The target is an IS630 family transposase from Pseudomonadota.

Target sequence: MRVAPTVTLTSEELSELSRIVASRLSSVRLSLRARMILLAAEGLQNKEIAERLGVDRVQVAGWRKRYLEQRLAGIELDLPRGPIR

Starting nanobody, numbered sequentially along the chain: EVQLVESGGGLVQPGGSLTLSCAASGFSVSSYYMAWYRQAPGKKRELVAGILSKGMIFYDDSVKGRFTISRDNAKNSVYLQMNSLRAEDTAVYYCARFNLLKPTGAVDVWGQGTLVTVSS

All structures and binding effects here are computed predictions, not experimental measurements.

The first variant, I57T/F58Y/F98Y, is predicted to be tolerated, with essentially no change in binding. In the binder's CDR2, F58 lies against target helix residues S11, L14 and S15; tyrosine keeps the last two contacts and hydrogen-bonds to target S15 and R19. Binder T57 only grazes the surface, Y98 in CDR3 gives up packing against target S18, and binder Y59 loses its backbone bond to target S11. Gains and losses may cancel, and the starting design is kept.

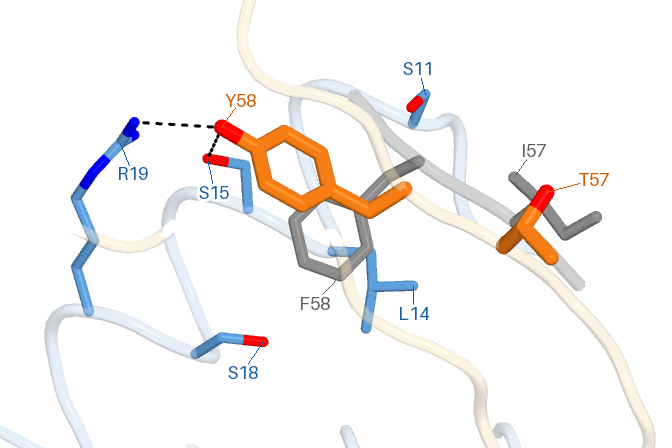
Binder F58Y and I57T near target S11, L14, S15 and R19, with old side chains gray, new ones orange and target residues blue. In every panel, a dashed line is a polar contact in that particular model; the discussion ignores those that don't recur across predictions.

F58H/L100I/G105V is a far poorer predicted binder. Binder L100, in CDR3, originally rests against target helix residues L38 and L39 while its backbone bonds to target R35. The variant has no reliable placement. Branching near the CDR3 backbone could distort the loop, or the more polar H58 could suit target L14 poorly.

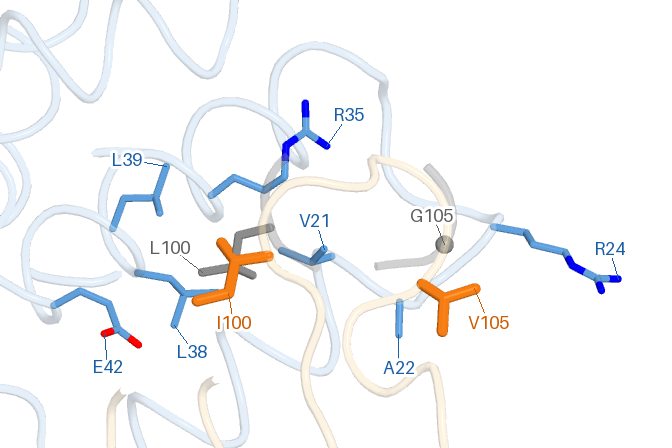
Binder L100I and G105V near target V21, R24, R35, L38 and L39.

I57S/L100Y is computed to be strongly unfavorable, and its bound geometry is uncertain. Binder I57 has no stable target contact to lose, so suspicion falls on position 100, where a tyrosine ring may not fit beside target L38 and L39.

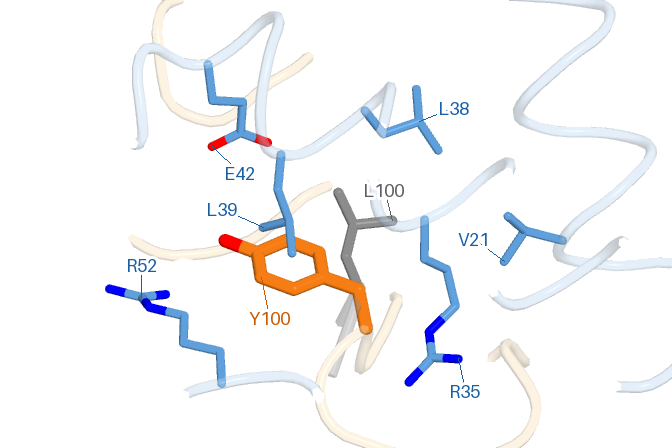
Binder L100Y beside target R35, L38 and L39.

With Y33T/K54Y/L100V, the modelled interaction gets much weaker. Binder Y33, in CDR1, originally contacts target L14 and hydrogen-bonds to target S18, while K54 in CDR2 lies against target E42. Shorter side chains at 33 and 100 may leave gaps, but no dependable structure emerges to check this.

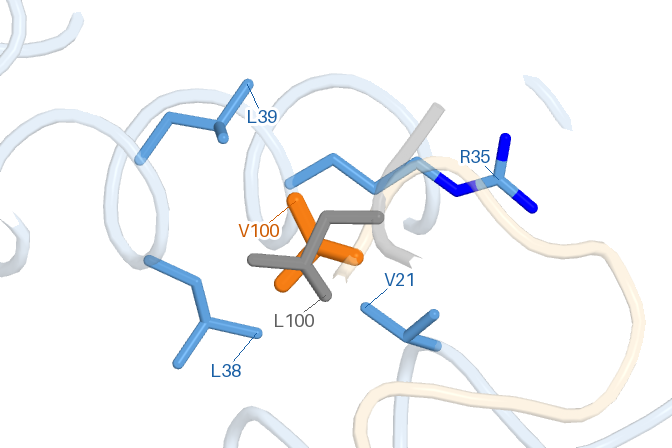
Binder L100V with target V21, R35, L38 and L39.

K54D/I57R/T104P is predicted to be damaging. Binder D54 only brushes target E42, and replacing a positive charge with a negative one near this glutamate may cost attraction. Binder R57 gains a backbone bond to target S11 as binder Y59 loses one. The backbone bond between binder A106 and target V21 also disappears, perhaps because proline reshapes CDR3.

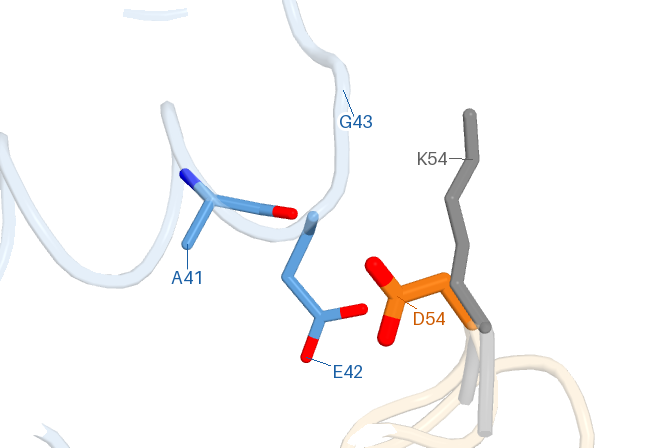
Binder K54D beside target A41, E42 and G43.

L100P/L101D/P103D gives a much poorer predicted binder that cannot be placed with confidence. The two binder leucines originally cover target L38, L39 and R52. Proline restricts the backbone and aspartate is costly to bury, so both seem ill suited to this largely nonpolar patch.

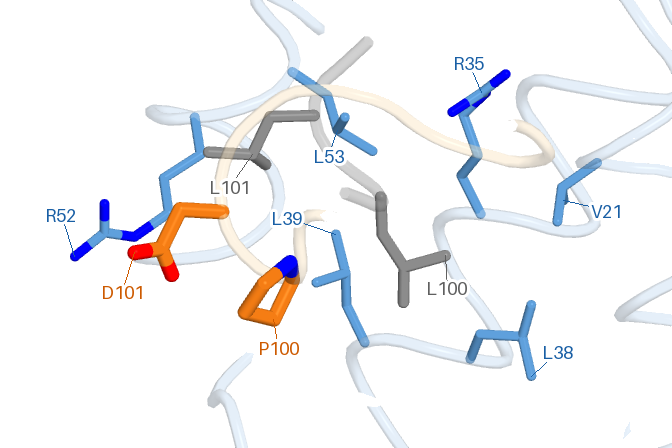
Binder L100P and L101D, laid onto the earlier design's pose, near target R35, L38, L39 and R52.

F58K alone is computed to be highly unfavorable, leaving no trustworthy model of the complex. The binder loses the ring that spans target S11, L14 and S15. A flexible, charged lysine is probably a poor substitute for that broad nonpolar face.

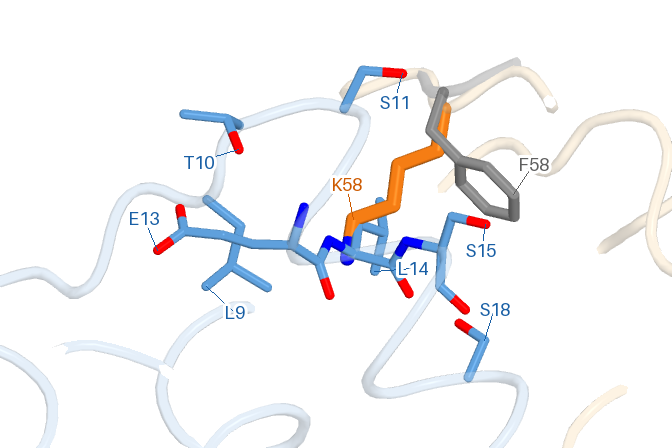
Binder F58K, superimposed on the earlier design's pose, near target S11, L14 and S15.

M56Q/I57M/P103K is a better predicted binder and becomes the best design so far. In CDR2, M56 touches target A41, whereas Q56 lies against target L14 and hydrogen-bonds to the backbone of target loop residue L9. Loops often leave backbone groups free for such an amide partner. In CDR3, K103 replaces proline's glancing contacts with a backbone bond to target S31, while binder M57 has no lasting target contact. Either new bond could contribute, but their effects cannot be separated.

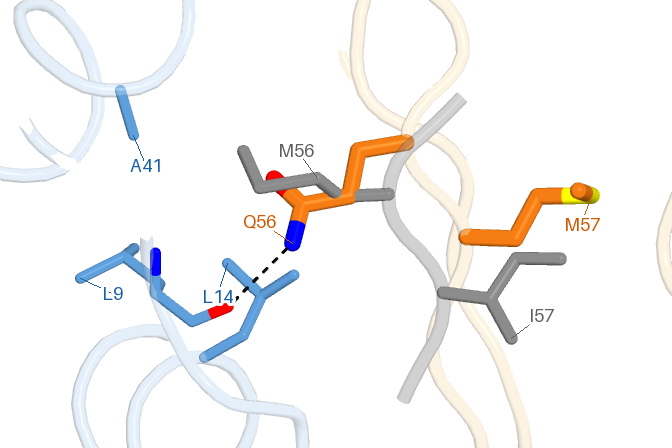
Binder M56Q and I57M with target L9, L14 and A41.

Adding K54L/L100D/L101W to this design is predicted to be severely damaging, and the binding arrangement is unresolved. The binder loses its lysine beside target E42, puts a charge where leucine met target L38 and L39, and adds bulk near target R52. Any of these might be responsible.

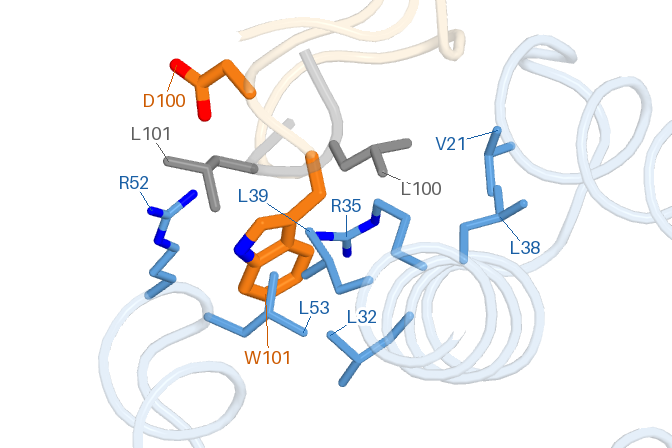
Binder L101W and L100D, laid onto the earlier design's pose, near target R35, L38, L39 and R52.

The single replacement L52H makes the modelled interaction far weaker. Binder L52, in CDR2, contacts both target L14 and E42. Although the variant cannot be positioned reliably, the result suggests that this site prefers an aliphatic side chain to a polar ring.

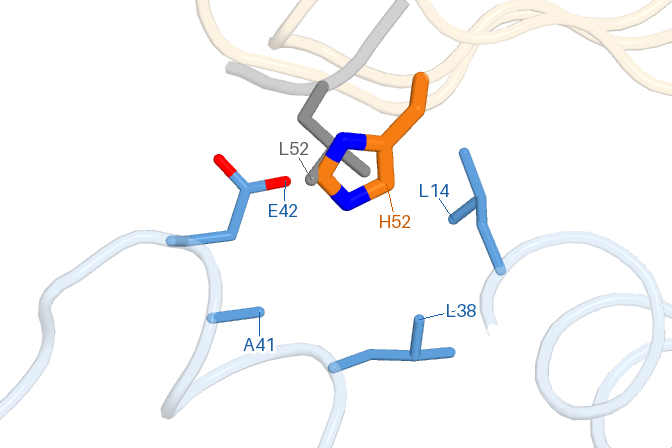
Binder L52H among target L14, L38, A41 and E42.

Q56W is computed to be very unfavorable, with no well-defined complex. The binder gives up the amide that bonds to the backbone of target L9. Since methionine is also accommodated at this position, tryptophan's rigid bulk is a likelier explanation than the missing amide alone.

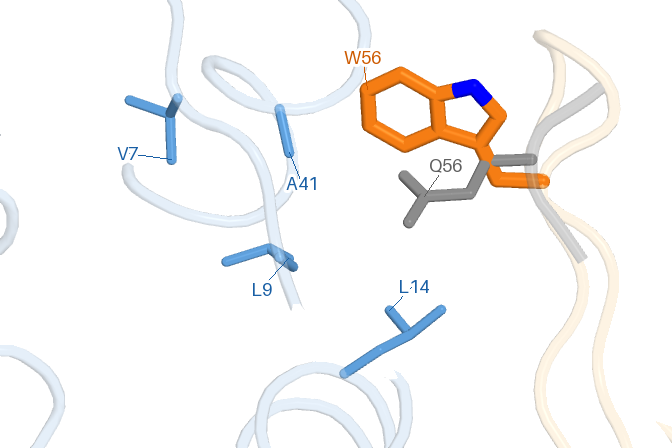
Binder Q56W near target V7, L9, L14 and A41.

V107E, in CDR3, yields a poorer predicted binder. Valine only skims target A22, and glutamate makes fuller contact, so the contacts do not explain the decline. Holding a charge against a nonpolar methyl group is one possible cost.

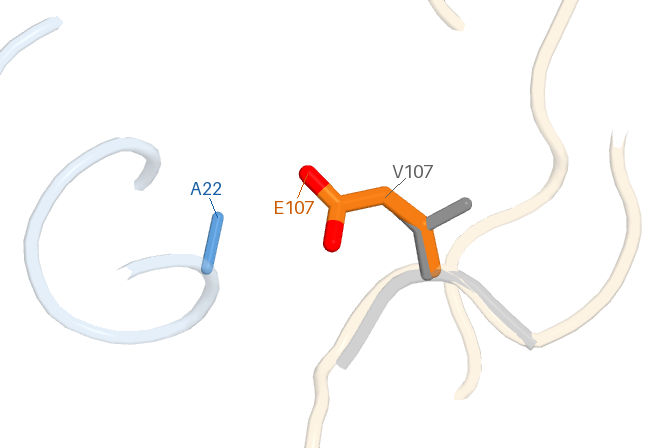
Binder V107E beside target A22.

L52W/S53Q/F58M is predicted to be highly damaging, and its new contacts cannot be established. It alters three CDR2 residues that engage target L14 or E42. Tryptophan may crowd the space that leucine fills, and methionine lacks the flat face of binder F58.

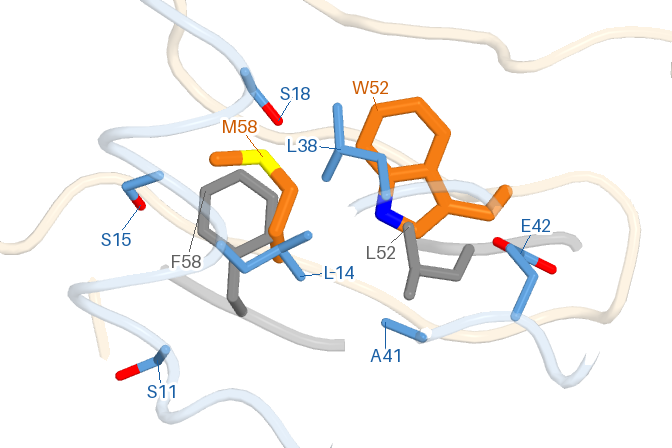
Binder L52W and F58M near target S11, L14, S15 and E42.

With Y33F, the modelled interaction gets stronger, and the replacement is carried forward. The binder's ring still rests on target S18, although the hydrogen bond is gone. The hydroxyl may have cost more in lost contact with water than that bond repaid.

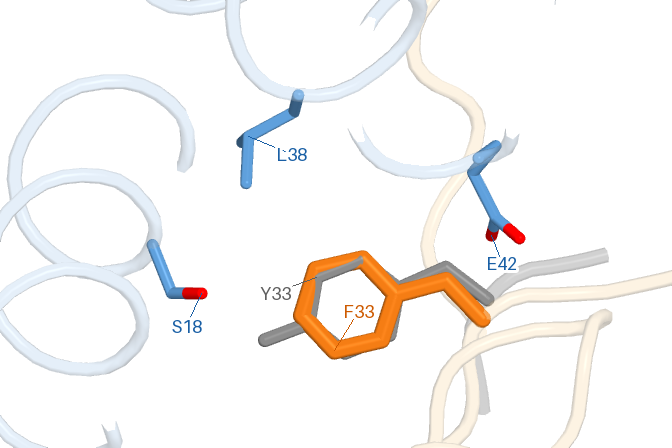
Binder Y33F with target S18, L38 and E42.

S53M/G105E/A106E is a far poorer predicted binder. Binder M53 keeps the backbone bond to target E42 but loses serine's side-chain bond. Binder E106 touches target V21 and A22 without alanine's backbone pairing to V21, and binder E105 only grazes target R24. Binder F33 also loses contact with target S18. These losses plausibly outweigh the added packing.

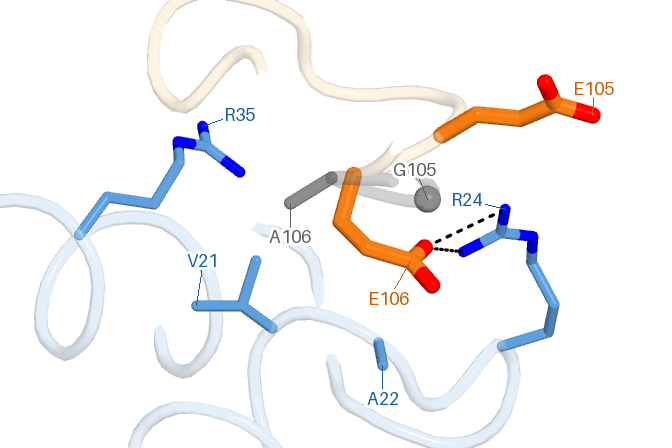
Binder A106E and G105E near target V21, A22, R24 and R35.

F33S is computed to be strongly unfavorable. Serine makes no persistent target contact, and the nanobody shifts, with binder L52 and S53 losing their contacts to target E42. New contacts form at target S15 and A22 but evidently do not compensate. Nonpolar bulk at binder position 33 may help seat CDR2.

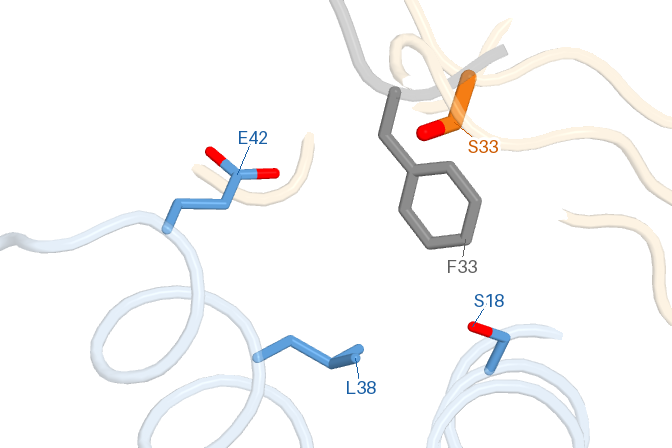
Binder F33S with target S18, L38 and E42.

F33L/Y59E is predicted to be advantageous, and both replacements are kept. Binder L33 only brushes target S18, while E59 in CDR2 loses the backbone bond that Y59 makes to target S15 in the preceding design. These reduced contacts do not explain the gain, and neither replacement can be credited alone.

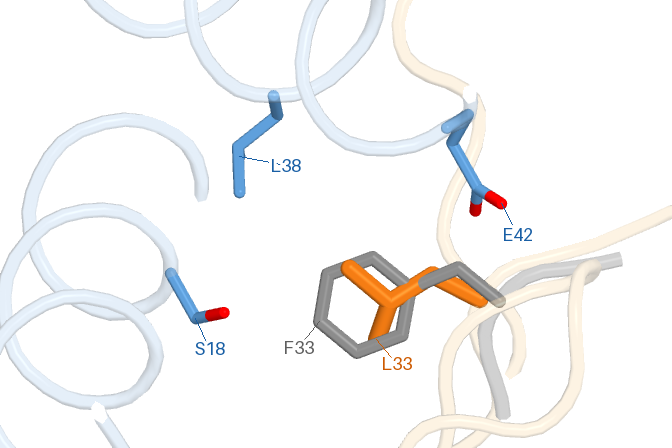
Binder F33L with target S18, L38 and E42.

The best design overall carries Y33L/M56Q/I57M/Y59E/P103K. It is a far better predicted binder than the start, with a confidently modelled interface.

Final sequence: EVQLVESGGGLVQPGGSLTLSCAASGFSVSSYLMAWYRQAPGKKRELVAGILSKGQMFEDDSVKGRFTISRDNAKNSVYLQMNSLRAEDTAVYYCARFNLLKKTGAVDVWGQGTLVTVSS

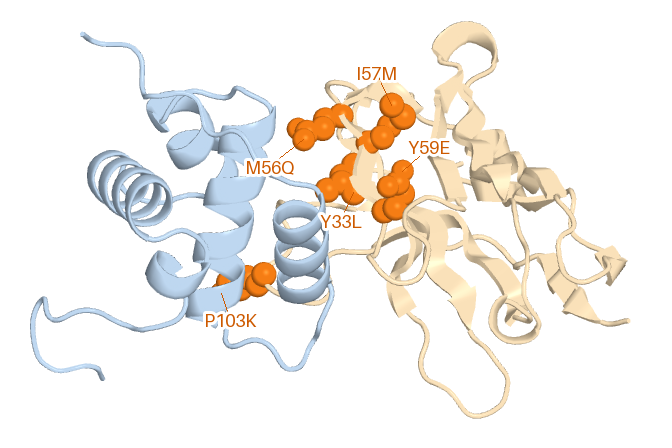
The whole final complex, with the target pale blue, the binder pale orange and side chains that differ from the start as orange spheres.

For this target, the predictions favor nonpolar side chains fitted against its helices. Binder L52 and an aromatic residue at 58, phenylalanine or tyrosine, cover target L14. Binder F98 covers target S18, V21 and A22, and binder L100 covers target L38 and L39. Every variant replacing L100 fares much worse, although none changes it alone. At binder position 33, phenylalanine is favored, as is leucine when paired with E59.

The favored designs also make specific polar contacts. Binder Q56 reaches the backbone of target L9, binder S53 and K54 engage target E42, and framework D60, which is never varied, forms a salt bridge with target R19. The CDR3 backbone bonds to target V21, S31 and R35.

In the binder, the predictions argue against serine at 33, histidine at 52, tryptophan at 56, lysine at 58 and glutamate at 107. With less certainty, because the evidence comes from combined replacements, they also discourage acidic residues at 54 and along the target-facing stretch of CDR3.